# A minibinder on the helical face of a tetratricopeptide repeat protein

The binder covers a mostly helical surface where leucine, methionine and phenylalanine side chains lie among polar groups and arginines. This surface belongs to a tetratricopeptide repeat protein from Pseudofrankia, possibly a single domain of it.

Target sequence: EARPDTFLPTLATSLNNMSLQMGRVGRRKNALAASEQAVSIQRRLAEGRPDTFLPDLAMSLNNMSVQLGGLNRWEDSLVASEEAVGVYRRLTEVQPAIFLRDLAKSLNNMSTILVKLGRDDNAKIIREELIEIEETD

Starting binder, with 65 residues and two helices: MDDELLRIILRVADSTFDAAEDIADNGGSSSDDDDDDDDDDDNLYLYVKEAREAYHLLKEYLESQ

In silico complex, binder last:
């Protein structure tokens, strides 16, 4: 039986992976469109089953942030990155052994965006958090 | 509502799939400036195939509503 909860995760994952590949070859608007569709599906899934799909949502938001940066939409990129970081902080509070590395990756992405926006003081705060994460590892 | 969001996704997905297939056919396959790129192109075809399958199931679901 084909129900949305059986095929929507596959669709979201495939769209996210297509987005990454299209971005690598410079098809930036197509990559963003695919990532936006993946995020929309993951939000719906995470509303129903957050423990299962919040990790996928955070991953898709990070990817969308990268695609927005590729189009020089740095303020929109920061918004997506901040949301991804917020989700990974929540996940790390509950399961640090599983999500701490993902949180670190998302923080590194956000610090890059902050530098692009000329917000170096904010980027420095993020990098100090990354150092603390490494020291507690 | 929820079904309306899925219908919006359905309307735009075909162009995304077509663009990805065009890239896999013309933009990334066998250009060979870098030997490692062949694996990435094969993965793109796989992702599009998986996405199209799920997309058709979504389409069938929405038509049954």
């Amino acid at each position: 039986e084909a129900r949305p909860d059986t095929f929507l995760p596959t669709l979201a994952t495939s769209l996210n992976n297509m987005s990454l590949q299209m971005g690598r070859v410079g098809r930036r608007k197509n990559a963003l469109a695919a990532s936006e569709q993946a995020v929309s599906i993951q939000r719906r899934l995470a509303e129903g089953r957050p423990d299962t799909f919040l990790p996928d949502l955070a991953m898709s938001l990070n990817n969308m942030s990268v695609q927005l940066g590729g189009l020089n939409r740095w303020e929109d990129s920061l918004v997506a990155s901040e949301e991804a970081v917020g989700v990974y902080r929540r996940l790390t509070e509950v399961q640090p052994a599983i999500f701490l590395r993902d949180l670190a990756k998302s923080l590194n992405n956000m610090s890059t965006i902050l530098v692009k926006l000329g917000r170096d003081d904010n980027a420095k705060i993020i990098r100090e958090e990354l150092i603390e994460i490494e020291e507690t590892d | 509502m929820d079904d309306e969001l899925l219908r919006i996704i359905l309307r735009v997905a075909d162009s995304t799939f077509d663009a990805a297939e065009d890239i896999a056919d013309n933009g990334g396959s066998s250009s060979d400036d870098d030997d490692d790129d062949d694996d990435d192109d094969d993965n793109l075809y796989l992702y599009v195939k998986e996405a199209r399958e799920a997309y058709h199931l979504l389409k069938e679901y929405l038509e049954s509503q």

All structures and binding effects here are computed predictions, not laboratory measurements. Each variant makes substitutions in the incumbent, the best binder so far, and is compared with it.

## Around the target's methionines and Q37

Q: What comes of A to I at position 20 with A to S at position 51? A20 rests against target M22, while A51 grazes target L11, S14 and M18.

A: The predicted effect is negative, and the starting design stays. No reliable bound arrangement emerges. Crowding at 20 or added polarity at 51 could be responsible.

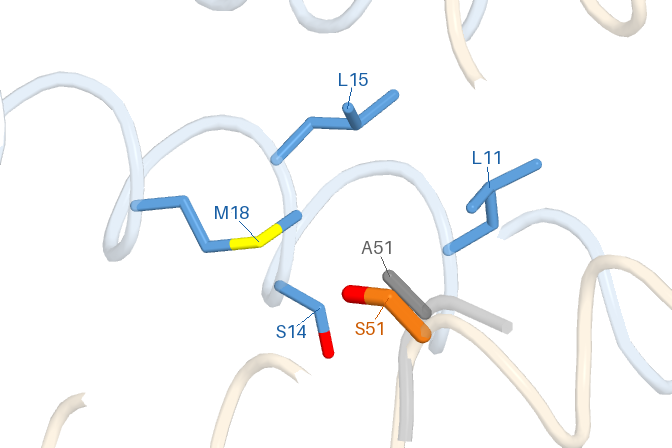
A to S at binder position 51 beside target L11, S14, L15 and M18, with the old side chain gray, the new orange and target residues blue. Dashes in these pictures mark polar contacts in a single prediction; some don't hold up in repeat predictions, and the text doesn't count them.

Q: What about I to Y at position 9 with A to L at position 20? I9 lies against target S40 and I41, and A20 against target M22.

A: Computed binding goes down, again without a trustworthy placement. Both losing variants enlarge position 20, hinting at limited room, though neither isolates it.

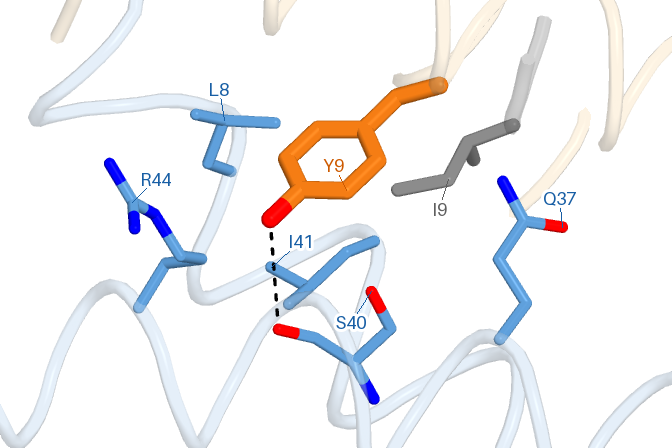
I to Y at binder position 9, with target L8, Q37, S40, I41 and R44.

Q: How does N to E at position 26 fare with Y to F at position 47? N26 has no lasting contact, and Y47 meets target N17 and Q21.

A: The pair is expected to enhance affinity and becomes the incumbent. E26 forms a salt bridge with target R27, while F47 keeps the tyrosine's partners and adds target M18. Either the charge pairing or the more hydrophobic ring may help.

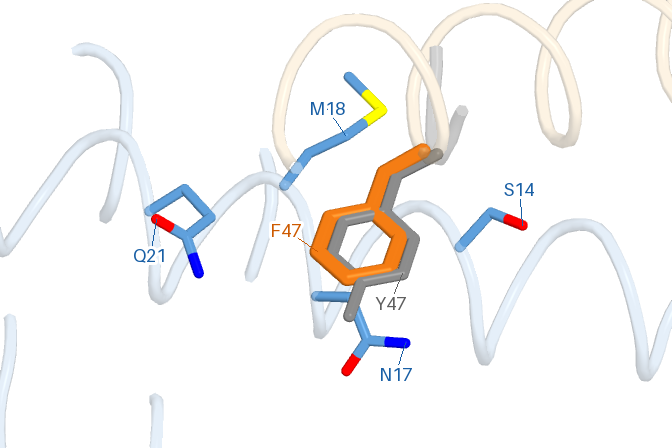
Y to F at binder position 47, with target S14, N17, M18 and Q21.

Q: What follows from A to S at position 13, which shares a backbone hydrogen bond with target Q37?

A: Predicted binding holds about level, so A13 stays. Serine only brushes target Q37, and binder V12 also loses its backbone bond there, suggesting these bonds contribute little.

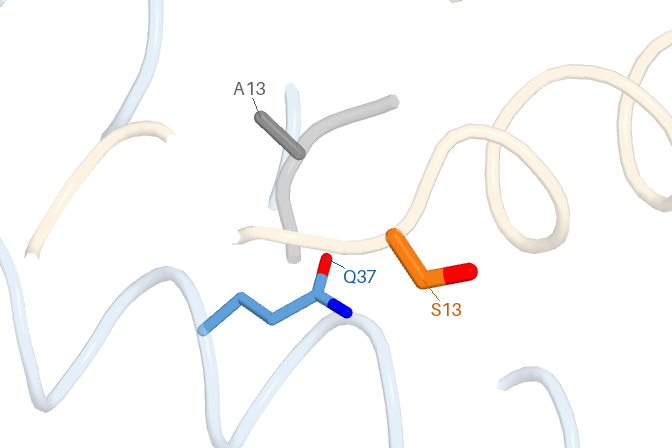
A to S at binder position 13 near target Q37, with the old binder overlaid on the new pose.

Q: And L to K at position 44, where leucine nestles against target M18, Q21 and M22?

A: This is expected to reduce affinity. Lysine finds no stable partner, binder A20 leaves target M22, and binder T16 loses its hydrogen bond to target Q37. A charged side chain probably makes a poor cover for the greasy methionines.

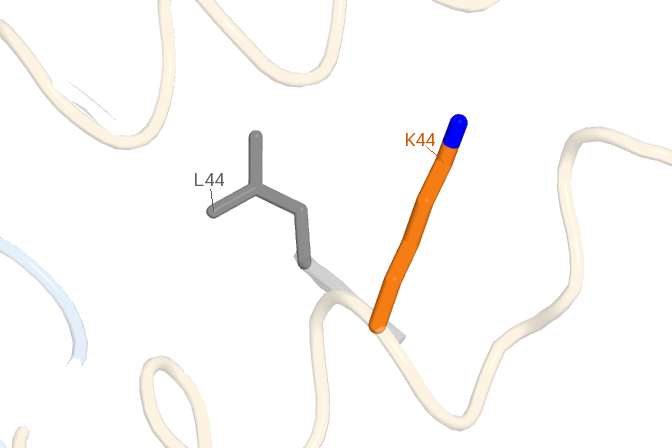
L to K at binder position 44, with the old binder overlaid on the new pose and no target residues drawn.

## The target's first helix and its neighbors

Q: What does L to S at position 6 do, given that leucine contacts target L8?

A: The predicted effect is neutral, and L6 is retained. Serine loses the contact, but binder M1 reaches target P4 and binder E4 pairs with target R44, which may compensate.

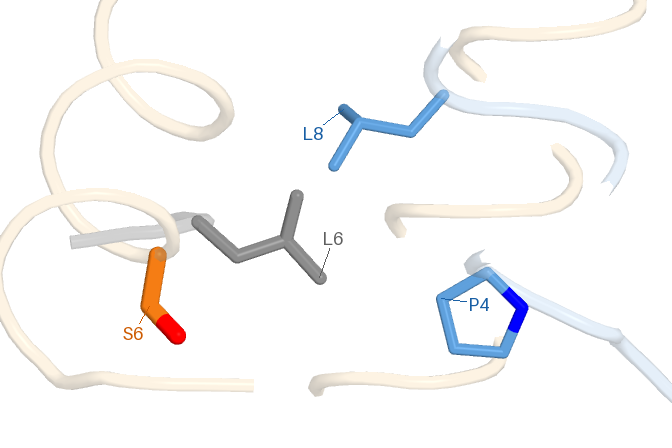
L to S at binder position 6, with target P4 and L8.

Q: What happens with T to N at position 16 and L to Y at position 58? T16 touches target A34 and hydrogen-bonds to target Q37, while L58 meets target P4, F7 and L8.

A: Computed binding goes down sharply, and the binder cannot be placed with confidence. Asparagine lacks threonine's methyl group and tyrosine is bulkier than leucine, so either could spoil a close fit.

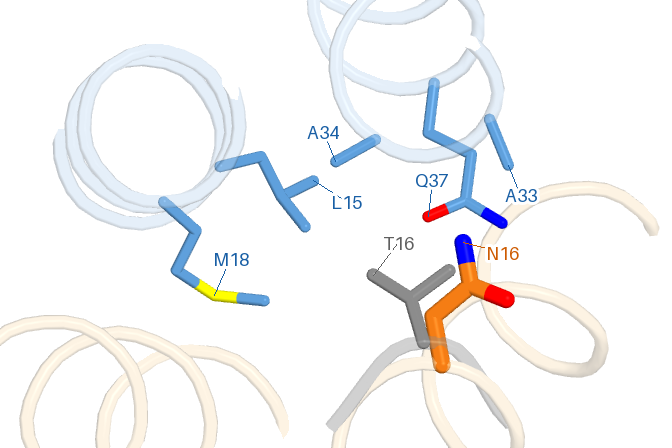
T to N at binder position 16, with target L15, M18, A33, A34 and Q37.

Q: How about L to I at position 10 with A to V at position 54? L10 skims target L11, and A54 sits against target F7, T10 and L11.

A: The predicted effect is negative. I10 has no persistent contact. V54 keeps alanine's neighbors, but binder F47 loses target M18. Valine may wedge the helices apart, and both new residues favor helices less than those they replace.

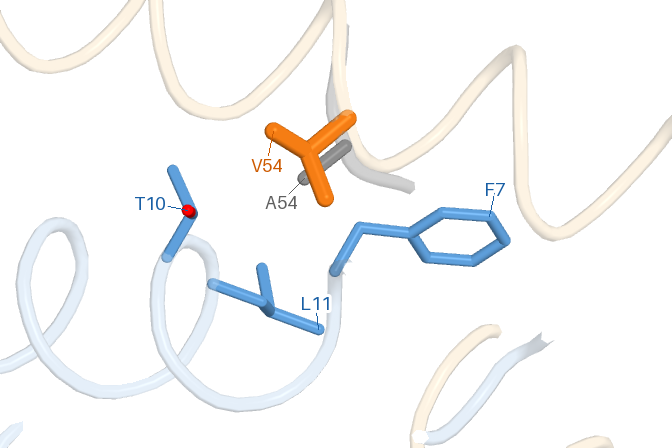
A to V at binder position 54, with target F7, T10 and L11.

Q: What results from A to N at position 54 with Y to D at position 61? A54 meets target F7, T10 and L11, and Y61 meets target P4.

A: The variant is expected to reduce affinity greatly and yields no dependable complex. Both substitutions bring polar groups to a largely nonpolar patch, a plausible cause.

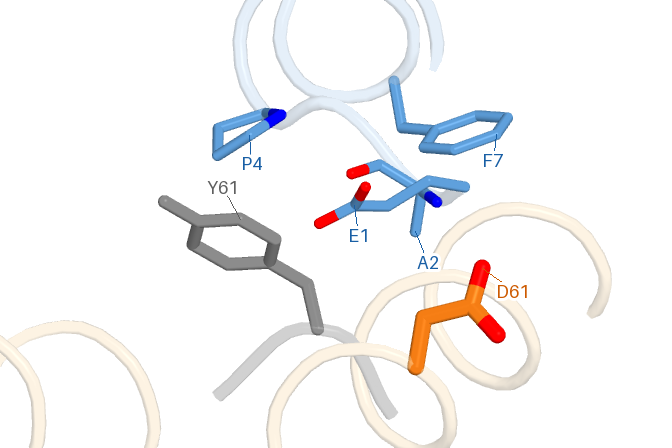
Y to D at binder position 61 near target E1, A2, P4 and F7, with the variant overlaid on the earlier design's pose.

## Hydroxyl groups in the middle of the interface

Q: What of T to V at position 16 with A to S at position 51? T16 touches target A34 and bonds to target Q37, while A51 lightly contacts target L11, S14 and M18.

A: Computed binding goes down. V16 meets target L15 and A34, but its side chain cannot hydrogen-bond. S51 bonds to target S14, while binder E50 stops doing so. One bond is lost and another merely traded, which may explain the drop.

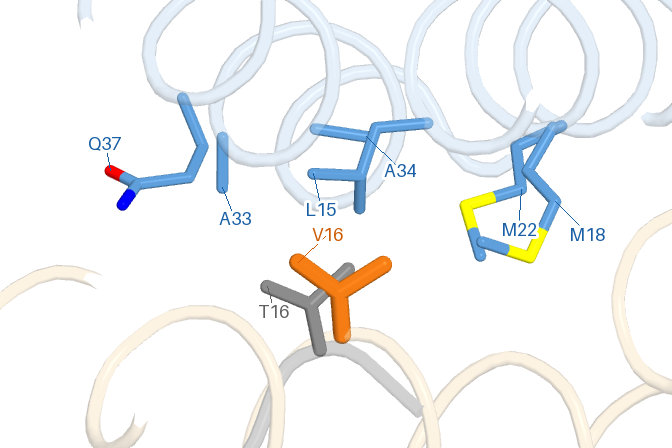
T to V at binder position 16, with target L15, M18, M22, A33, A34 and Q37.

## Near the target's arginines

Q: What does E to Y at position 26 bring with L to Y at position 57? E26 pairs with target R27, and L57 leans on target F7.

A: Expected affinity hardly moves, and the incumbent stands. Y26 gives up the salt bridge, while Y57 touches target A2 as well as F7. The effects may cancel, or both may be small.

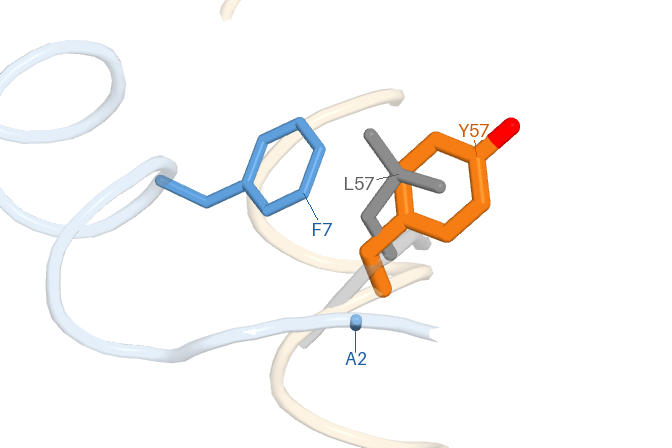
L to Y at binder position 57, with target A2 and F7.

Q: And L to Q at position 57 alone, again replacing the leucine beside target F7?

A: The predicted effect is positive, making this the incumbent. Q57 keeps target F7 and adds target R3. Binder Y61 also reaches that arginine, and salt bridges join binder E60 to target R3 and binder D40 to target R24. Glutamine may suit this border between a ring and a charge.

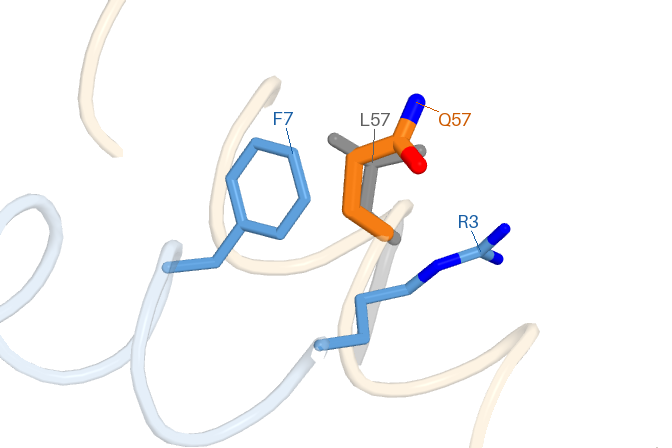
L to Q at binder position 57, with target R3 and F7.

Q: Where do L to F at position 5 and V to T at position 12 lead? L5 touches target R44, and V12 touches target Q37.

A: Computed binding goes up, and both are carried forward. F5 spreads across target S40, I41 and R44, and T12 gains a backbone hydrogen bond with target Q37, although binder Q57 loses target R3. Broader ring coverage or a better polar match could account for the gain.

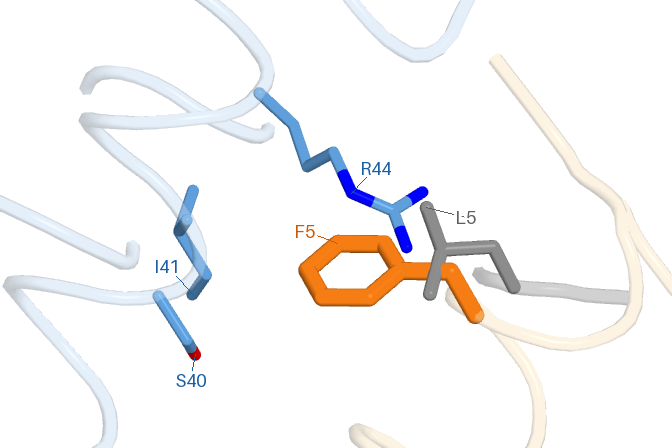
L to F at binder position 5, with target S40, I41 and R44.

## Beside the target's I41, S14 and Q21

Q: What follows I to V at position 9 with E to Q at position 50? I9 contacts target I41, and E50 hydrogen-bonds to target S14.

A: Predicted affinity is about unchanged, so neither is adopted. V9 still reaches target I41, while Q50 only grazes target T10 and S14. The hydrogen bond seems dispensable here.

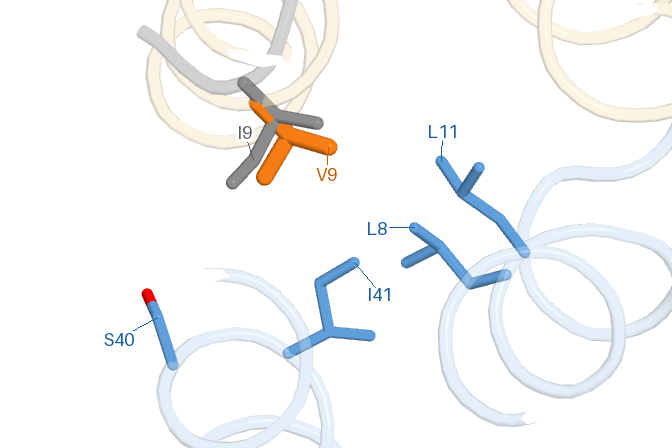
I to V at binder position 9, with target L8, L11, S40 and I41.

Q: What about D to A at position 40, now in only faint contact with target Q21?

A: The predicted effect is neutral, and D40 stays. Alanine makes the same glancing contact, so the charge appears unnecessary.

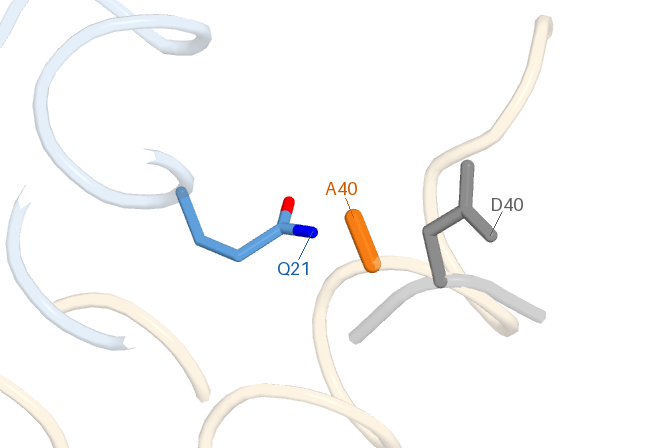
D to A at binder position 40, with target Q21.

Q: And D to T at position 40 with S to Y at position 64? D40 skims target Q21, and S64 hydrogen-bonds to target E1.

A: Computed binding stays much the same, as does the incumbent. T40 still skims target Q21, and Y64 has no regular partner. Both positions look peripheral.

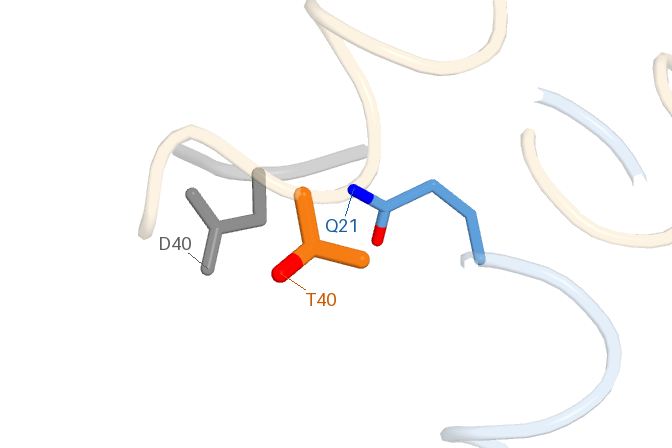
D to T at binder position 40, with target Q21.

## The binder's faces toward target I41 and F7

Q: What comes of F to A at position 5 with A to E at position 13? F5 covers target S40, I41 and R44, and A13 just reaches target Q37.

A: The predicted effect is strongly negative. A5 retains only target R44, E13 finds no partner, and binder F17 and A20 lose target L11 and M18, respectively. Removing the ring probably costs packing, though the added charge may also hurt.

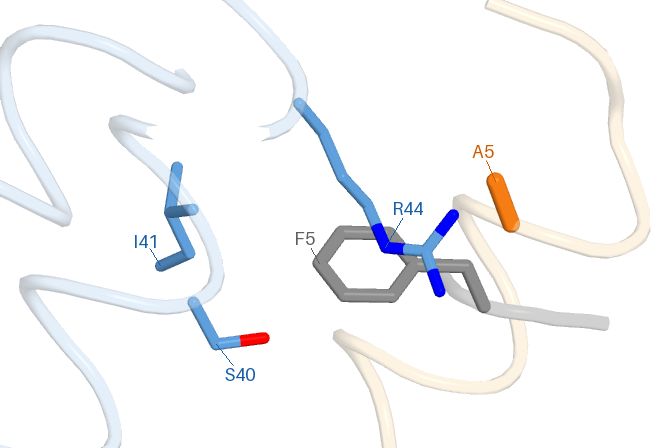
F to A at binder position 5, with target S40, I41 and R44.

Q: How does A to Q at position 54 fare with L to D at position 58? Both original residues touch target F7, and A54 also meets target L11.

A: Computed binding goes far down. Q54 loses both partners and merely brushes target T10. D58 stays beside target F7 and forms a salt bridge with target R3, which apparently cannot repay the loss of a snug, nonpolar fit.

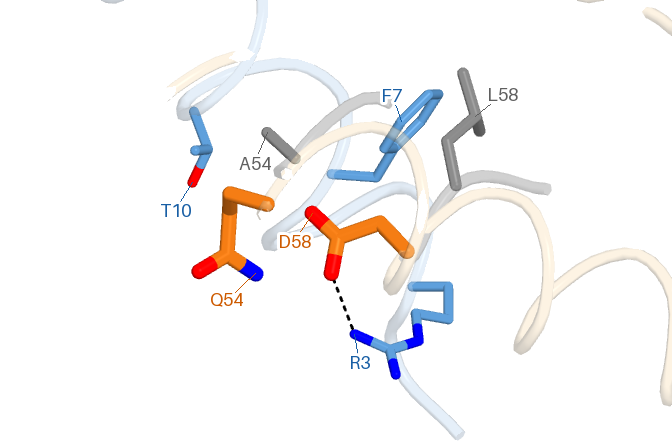
A to Q at binder position 54 and L to D at 58 near target R3, F7 and T10, with the old binder overlaid on the new pose.

## What the target wants

The best design overall carries F5, T12, E26, F47 and Q57. It is predicted to bind far better than the start, with a confidently modelled interface.

Final binder: MDDEFLRIILRTADSTFDAAEDIADEGGSSSDDDDDDDDDDDNLYLFVKEAREAYHQLKEYLESQ

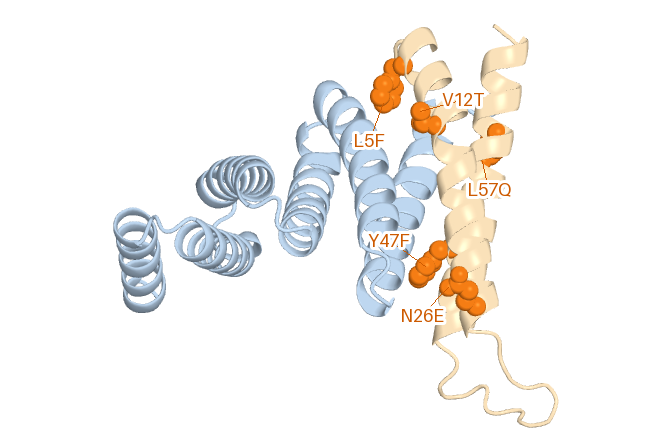
The final complex, with the target pale blue, the binder pale orange and side chains differing from the start as orange spheres.

The predictions favor hydrophobic cover for target M18 and M22, supplied by binder F17, A20, I23, L44, F47 and V48. Lysine at 44 is disfavored even on its own. Around target F7 they favor a small A54 and a nonpolar L58, with Y61 alongside and glutamine at the edge, position 57.

Across target S40, I41 and R44, they favor an aromatic ring at binder position 5, supported by an aliphatic residue at 9. Target Q37 appears suited to binder T12 and T16. Binder E26 complements target R27, though its own contribution is uncertain, and binder positions 6, 40, 50 and 64 appear tolerant.

The predictions argue against enlarging binder A20 or A54, replacing T16 or L58, putting serine at 51 or trimming F5, although this evidence all comes from paired substitutions. Overall, they favor keeping the nonpolar contacts snug and placing polar groups where polar partners await them.